The target was a histone acetyltransferase from Rhabditida, possibly a single domain of it, with this sequence: MTFDIVGSLPTPDPPALSKPWHQSVNKDLRNHIVGKIVKEIFPSIDSAAMQDQRIKDLILYARKVEKERFETASDKEEYYYLLAEHIYKIRKYLQEKKNRRLEQSQRSGDDPSLPSL

The starting binder was a minibinder of 67 residues: MESLEEQIEKLVREYKRIMKAIKRRLIKKSKDPELRELIIFLQEFMEDALKFTMKIIIERDKEKSKQ

Here is the predicted structure of the unmutated complex.
């Protein structure tokens, strides 16, 4: 019933230049974070969706986002912060996009309860 | 040989330390009202990472018990 995208992901690539803190981060955790990025954009992902090229491209994007931060962060604290910040920004972007669609569909109405962004 | 309980306690201390360090960085960088929302999201992110890593540790301990 529950689809576990982590089990479908390849092992994360090793970093181009290893840092001491890299050894303390479990590879399965890295892939868990990749899955969180994917589900932030497409929360209803399932095994059928894994056959869609757009989902495959999303997974490649998510893996790149995680790898770049793993390679560039100077410590584990910065790694977690950069990933959490990125996912937060994705969430805010999607919320703003949804709000703009709602405003466009309701522009002909005078509903003061909706944000005017 | 660390017991399961010692491994979990150590993991929890590490995640608390990481969360505290990140909050310090955020306070220095922003006086924005959005800082609170980001901190809440970060707490949720770190809790999820902690729970996932605990699951791995517990599963490894169960595998050792079978052998």
């Amino acid at each position: 019933m529950t689809f576990d995208i982590v089990g479908s992901l390849p092992t994360p690539d090793p970093p181009a230049l290893s840092k001491p803190w890299h050894q303390s981060v479990n590879k399965d955790l890295r892939n868990h974070i990749v899955g969180k990025i994917v589900k932030e954009i497409f929360p209803s992902i399932d095994s059928a969706a894994m056959q869609d090229q757009r989902i495959k491209d999303l997974i490649l994007y998510a893996r790149k986002v995680e790898k770049e931060r793993f390679e560039t962060a100077s410590d584990k604290e910065e790694y977690y912060y950069l990933l959490a910040e990125h996912i937060y920004k994705i969430r805010k972007y999607l919320q703003e996009k949804k709000n703009r669609r709602l405003e466009q569909s309701q522009r002909s109405g005078d509903d003061p309860s909706l944000p005017s962004l | 040989m660390e017991s399961l309980e010692e491994q979990i306690e150590k993991l929890v201390r590490e995640y608390k330390r990481i969360m505290k360090a990140i909050k310090r960085r955020l306070i220095k960088k922003s006086k924005d009202p959005e800082l609170r929302e980001l901190i809440i999201f970060l707490q949720e992110f770190m809790e999820d990472a902690l729970k996932f890593t605990m699951k791995i540790i517990i599963e490894r301990d169960k595998e050792k018990s079978k052998q």

The site was almost entirely helical. Target residues Leu29, Ile33, Tyr80, Tyr81, Ala84, Ile87 and Tyr88 offered a largely nonpolar surface, with charged residues such as Lys36, Glu77 and Lys92 alongside. The binder's first helix laid Ile18, Ile22 and Leu26 against the region of target Tyr80 and Tyr81. Its second helix presented Leu38, Phe41, Phe45, Met46 and Phe52, while its Glu37 and Asp48 formed salt bridges with target Lys92 and Lys36, respectively.

Each round made one or more substitutions in the best design so far and was judged against that design. All structures and changes in binding described here were predicted by computation, and none was measured.

In round 1, binder Ile56 was changed to Leu, and predicted affinity stayed about level. Isoleucine had only grazed target Asn26 and Asp28, whereas leucine rested against both. Elsewhere, binder Arg25 lost its salt bridges to target Asp75 and Glu77. The closer fit brought no net benefit, and the starting design was retained.

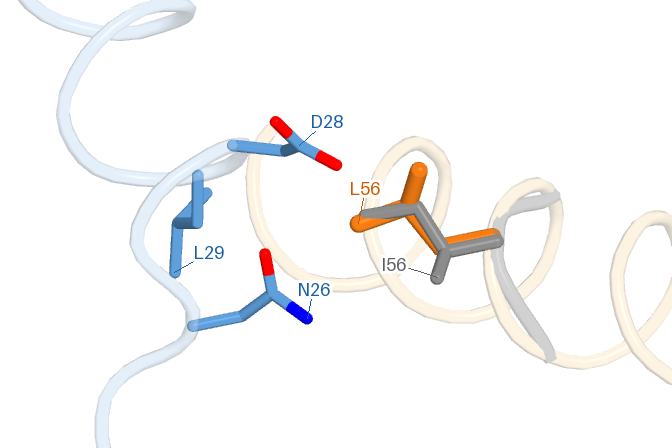
Binder Ile56 to Leu, with the old side chain in gray, the new one in orange, and target Asn26, Asp28 and Leu29 in blue. Throughout, dashed lines are the polar contacts of just the one model drawn; the text follows the consensus of the predictions, so the two can differ.

Round 2 combined Ile22 to Thr with Leu26 to Ser and came out about even, so neither was kept. Both smaller, polar side chains lost contact with target Tyr81. Binder Leu38, however, now reached target Tyr81 and Glu85, and binder Leu42 met target Tyr80, which may have compensated.

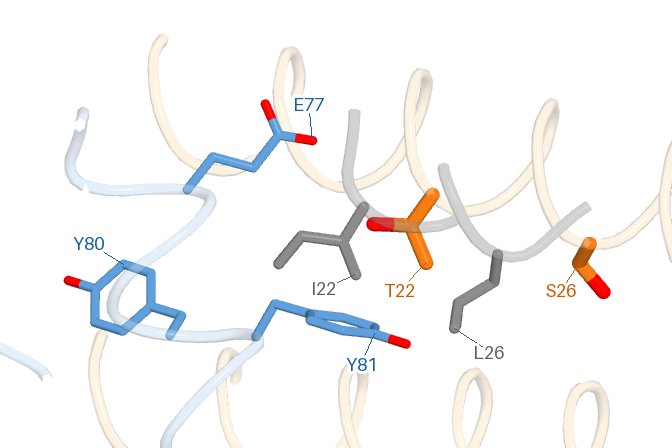
Binder Ile22 to Thr and Leu26 to Ser, beside target Glu77, Tyr80 and Tyr81.

With Lys29 to Glu and Glu34 to Asp in round 3, the modelled interface improved. In the binder's loop, Glu34 had merely brushed target Tyr88, but the shorter aspartate formed a salt bridge with target Lys92. Position 29 made no lasting contact before or after, and binder Arg25 lost its salt bridges. The new charge pair was a plausible source of the gain, although the substitutions were not tested separately. Both were carried forward.

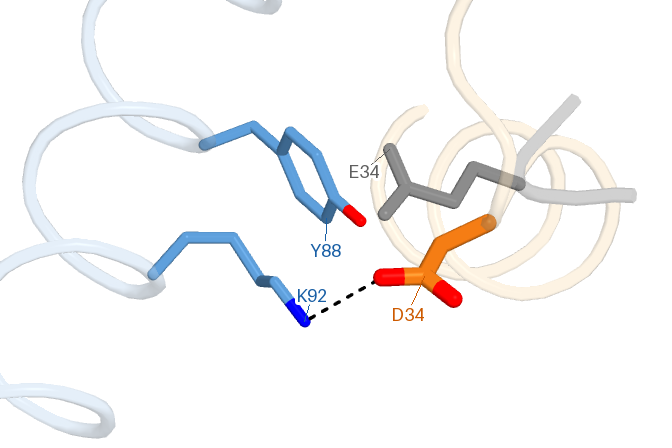
Binder Glu34 to Asp, near target Tyr88 and Lys92.

Round 4 introduced Phe41 to Glu and Ile56 to Gln, and predicted affinity fell sharply. The phenylalanine had covered target Ala84, Ile87, Tyr88 and Arg91. Glutamate paired with that arginine, but it let go of the alanine and sat near the like charge of the binder's own Glu40. Gln56 hydrogen-bonded to target Asn26 and Asp28. These polar contacts probably could not repay the loss of an aromatic ring from a nonpolar patch, and the pair was discarded.

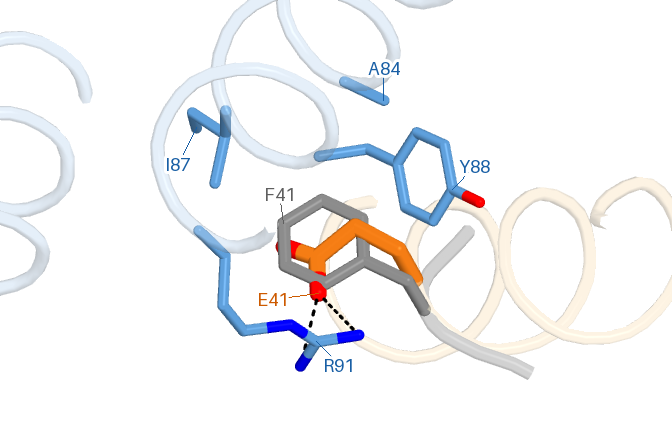
Binder Phe41 to Glu, with target Ala84, Ile87, Tyr88 and Arg91.

Phe52 to Gly, the only substitution in round 5, was far inferior by the score and was rejected. The ring had lain across target Asp28, Leu29 and His32, while glycine scarcely reached the histidine. A new salt bridge between binder Arg60 and target Asp28 did not rescue the design. Glycine likely cost both packing surface and helix stability, since it lacks a side chain and leaves the backbone unusually flexible.

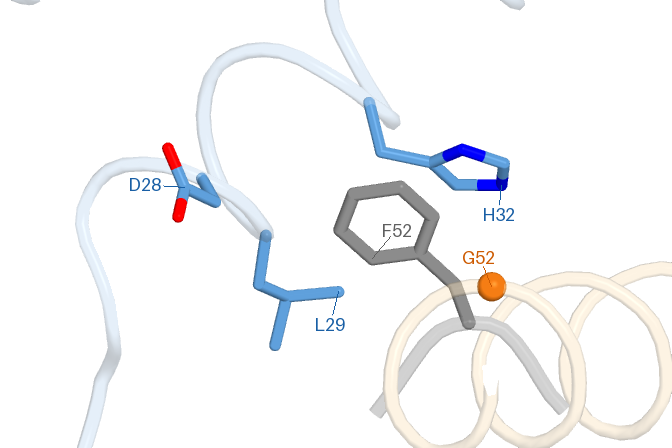
Binder Phe52 to Gly, facing target Asp28, Leu29 and His32.

Round 6 brought together Asp34 to Trp, Glu37 to Trp and Phe52 to His, and came out far behind in the prediction. The complex could not be modelled reliably, so the new contacts were unknown. The substitutions removed the acidic partners of target Lys92 and put a smaller, more polar ring at position 52. Any of them could have contributed, and none was kept.

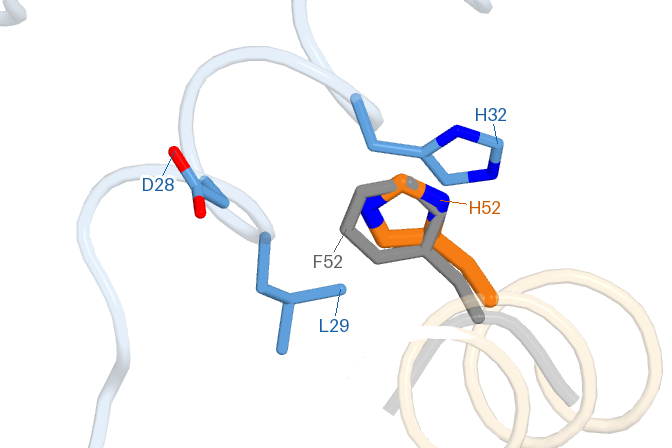
Binder Phe52 to His, shown with target Asp28, Leu29 and His32.

In round 7, Arg25 to Ile left predicted affinity essentially unchanged. In the best design so far, the arginine leaned on target Tyr81, and isoleucine found no stable partner in its place. That contact therefore seemed to be worth little. Arginine stayed.

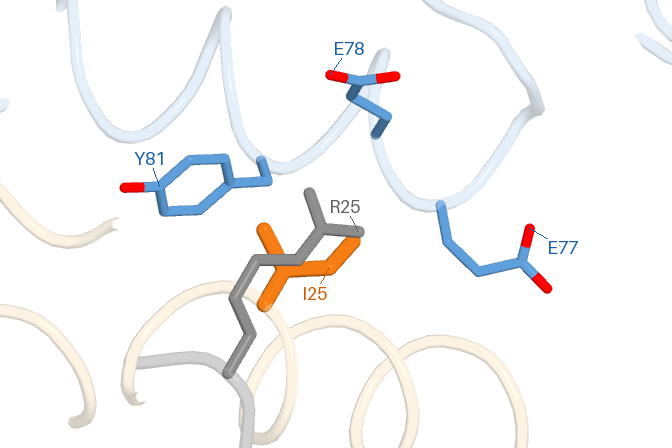
Binder Arg25 to Ile, near target Glu77, Glu78 and Tyr81.

Round 8 changed Ile18 to Asp, Ala21 to Gly and Asp32 to Lys, and the modelled interface deteriorated. Ile18 had nestled against target Glu77 and Tyr80. Aspartate lost the tyrosine and brought a negative charge close to the glutamate. Gly21, like the alanine before it, hardly touched the target. Lys32 paired with target Glu85 but also approached target Lys89. Charge repulsion, lost packing and a more flexible helix were all possible causes, and the set was dropped.

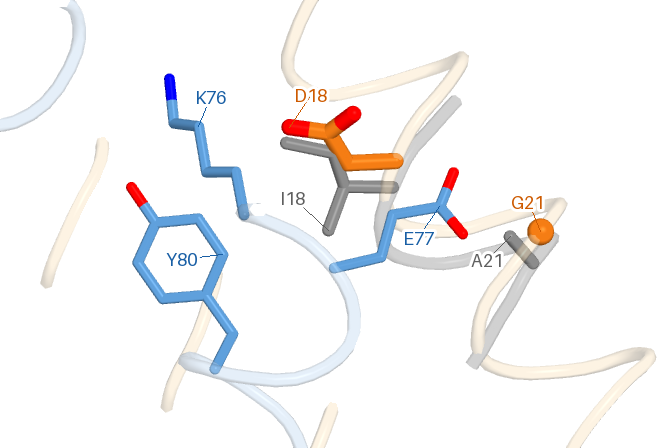
Binder Ile18 to Asp and Ala21 to Gly, with target Lys76, Glu77 and Tyr80.

When Leu38 was changed to Arg in round 9, predicted affinity rose. Arginine preserved the leucine's packing against target Tyr88 and added a salt bridge to target Glu85. Binder Asp34 also settled against that tyrosine and hydrogen-bonded to it. Arginine apparently suited this spot because its hydrocarbon stem could lie along a ring while its charged tip reached an acid. The substitution was adopted.

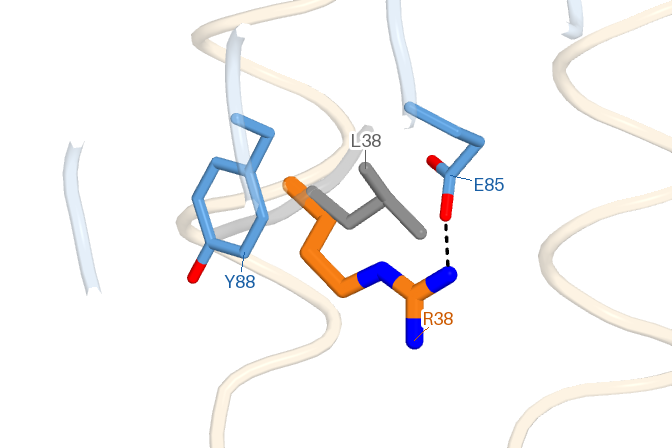
Binder Leu38 to Arg, beside target Glu85 and Tyr88.

The design of round 10, with Leu26 to Phe, Phe52 to Met and Ile56 to Asp, was inferior by the score and was set aside. Phe26 and Met52 touched the same target residues as their predecessors. Asp56 gained a hydrogen bond to target Asn26 but lay near the like charge of target Asp28. That repulsion may have been responsible, or flexible methionine may have fitted less snugly than a flat ring; the round could not distinguish them.

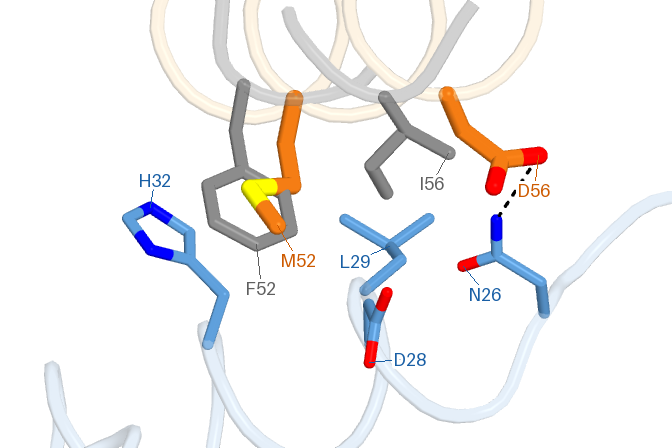
Binder Phe52 to Met and Ile56 to Asp, with target Asn26, Asp28, Leu29 and His32.

Round 11 combined Ala21 to Ile, Ile22 to Leu and Ala49 to Leu, and came out ahead in the prediction. Ala49 had barely reached target Leu29, whereas leucine fitted against target Leu29, Ile33 and Tyr80. Leu22 kept the contacts with target Tyr80 and Tyr81 and extended to Glu77, while Ile21 remained marginal. Filling nonpolar space at position 49 seemed the likeliest explanation, though no variant isolated it. All three substitutions entered the best design so far.

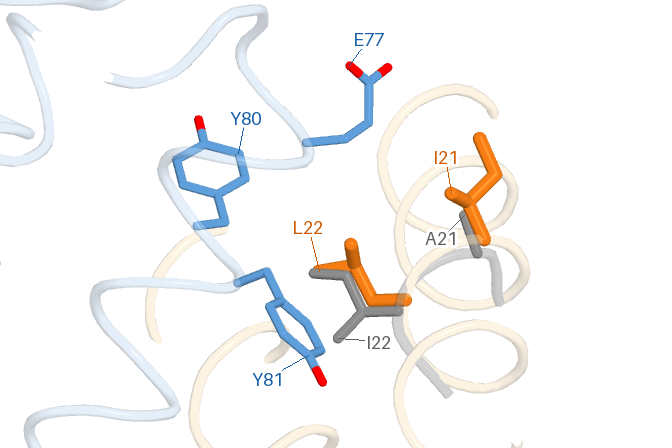
Binder Ile22 to Leu and Ala21 to Ile, beside target Glu77, Tyr80 and Tyr81.

Ile56 to Leu recurred in round 12 and made no appreciable difference to the score. Leucine added target Asp28 to the existing contact with Asn26, while binder Tyr15 lost its hydrogen bond to target Tyr80. As in round 1, the extra packing yielded no net gain, and isoleucine remained.

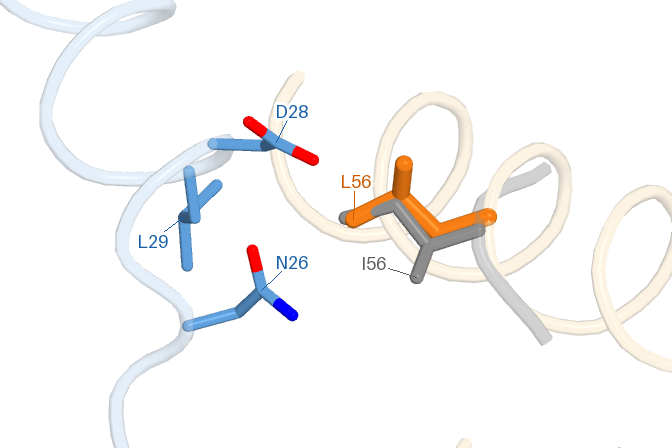
Binder Ile56 to Leu, near target Asn26, Asp28 and Leu29.

Round 13 tested Ile27 to Lys, Ile56 to Leu and Lys64 to Arg, and predicted affinity held steady. Binder positions 27 and 64 had no persistent contact with the target in either form, and Leu56 again lay against target Asn26 and Asp28. A hydrogen bond appeared between binder Glu37 and target Tyr88 without evident benefit. Nothing was carried forward.

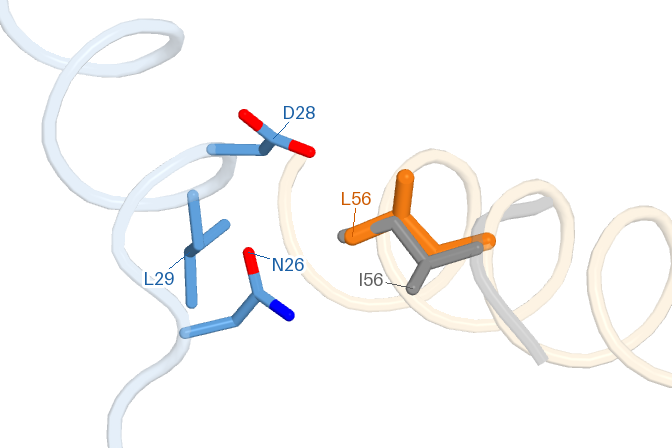
Binder Ile56 to Leu, with target Asn26, Asp28 and Leu29 alongside.

After Ile18 to Val, Glu44 to Gln and Phe45 to Ile in round 14, the modelled interface deteriorated severely. Phe45 had spanned target Lys36, Tyr80, Leu83, Ala84 and Ile87, of which isoleucine retained only Ala84 and Ile87. Val18 fell short of target Tyr80, and binder Tyr15 and Leu22 lost their hold on it too. Position 44 stayed peripheral. The smaller side chains probably left the area around that tyrosine underpacked, and the variant was rejected.

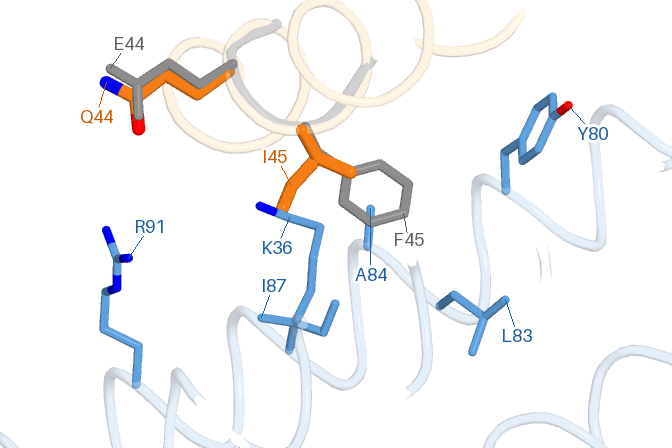
Binder Phe45 to Ile and Glu44 to Gln, with target Lys36, Tyr80, Leu83, Ala84, Ile87 and Arg91.

In round 15, Gln43 to Arg was neither superior nor inferior by the score. Neither side chain engaged the target consistently, which presumably explained why the added charge mattered so little. Glutamine was retained.

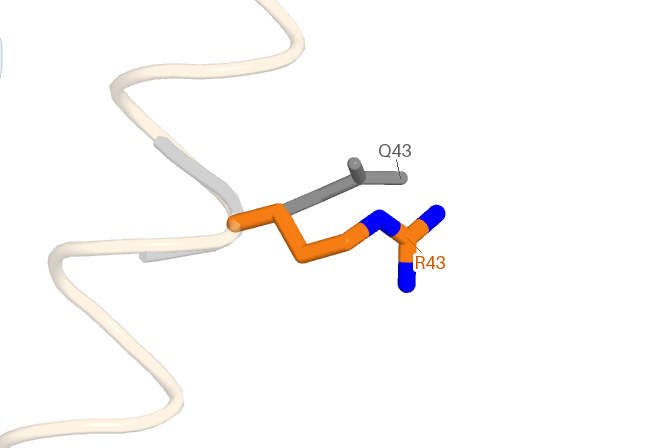
Binder Gln43 to Arg, with no target residue near enough to be drawn.

Round 16 changed Glu14 to Asp, Arg25 to His and Asp48 to Trp, and predicted affinity fell. Asp14 maintained the salt bridge to target Lys76, and His25 still rested on target Tyr81. Trp48 lay against target His32, Ile33 and Lys36, but gave up the aspartate's hydrogen bond to the histidine and salt bridge to the lysine. Binder Phe52 also lost contact with target Asp28 and Leu29, suggesting that the bulky tryptophan disturbed its neighbor one turn away. These substitutions were not kept.

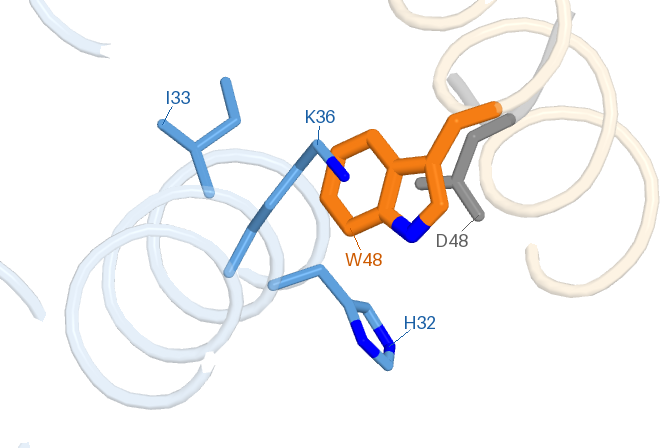
Binder Asp48 to Trp, facing target His32, Ile33 and Lys36.

Leu42 to Pro, in round 17, came out far behind in the prediction and was discarded. Leucine had only skimmed target Ala84, so losing that contact could hardly account for the result. Proline lacks the backbone hydrogen needed for helical hydrogen bonding and probably distorted the second helix. Consistent with this, binder Arg38 lost its salt bridge to target Glu85, and the loop's contacts shifted, with binder Asp32 replacing Asp34 in hydrogen bonding to target Tyr88.

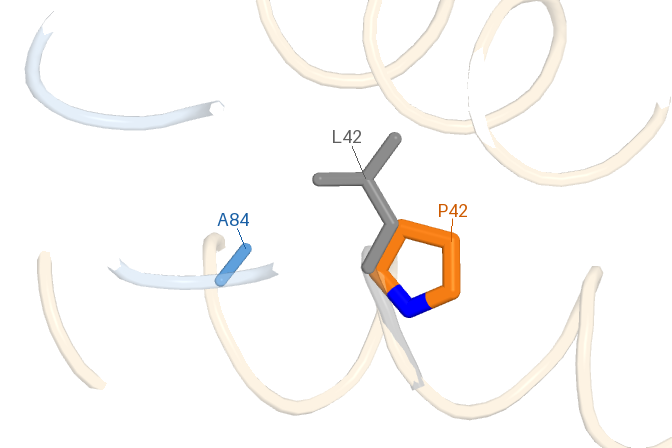
Binder Leu42 to Pro, beside target Ala84.

The best design overall was that of round 11, which carried Ala21 to Ile, Ile22 to Leu, Lys29 to Glu, Glu34 to Asp, Leu38 to Arg and Ala49 to Leu. It was far superior to the start by the score, and its interface was predicted with confidence.

Its sequence was: MESLEEQIEKLVREYKRIMKILKRRLIKESKDPDLRERIIFLQEFMEDLLKFTMKIIIERDKEKSKQ

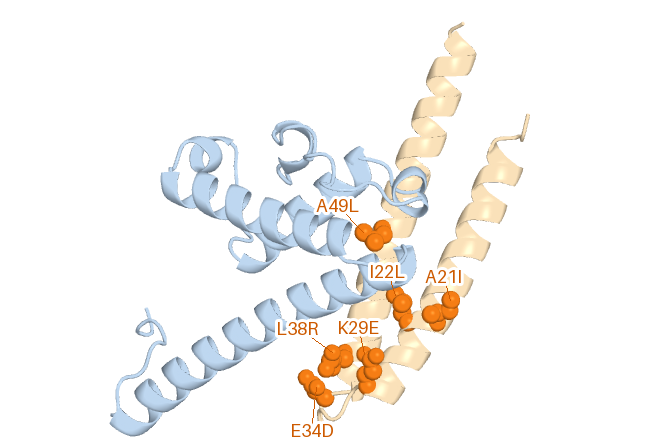
The whole final complex, with the target in pale blue, the binder in pale orange, and side chains that differ from the start as orange spheres.

Against this target, the predictions favored an unbroken second helix bearing large nonpolar side chains. Binder Phe41 lay by target Ile87 and Tyr88, Phe45 by target Tyr80 and Ala84, Leu49 by target Leu29 and Ile33, and Phe52 by target Leu29 and His32. Of these positions, only 52 was tested alone, so the case for the others rested on combined substitutions. From the first helix, binder Ile18 and Leu22 completed the cover of target Tyr80.

Around that core, the predictions favored complementary charges: binder Arg38 for target Glu85, acidic residues in the region of binder positions 34 and 37 for target Tyr88 and Lys92, and binder Asp48 for target His32 and Lys36. Binder positions 25, 27, 43 and 64 tolerated change, and leucine served as well as isoleucine at 56. The changes to avoid, by these predictions, were glycine at 52 and proline at 42 and, less certainly, smaller or polar replacements for the core phenylalanines, a bulky ring at 48, and acidic side chains at 18 or 56, close to target Glu77 and Asp28.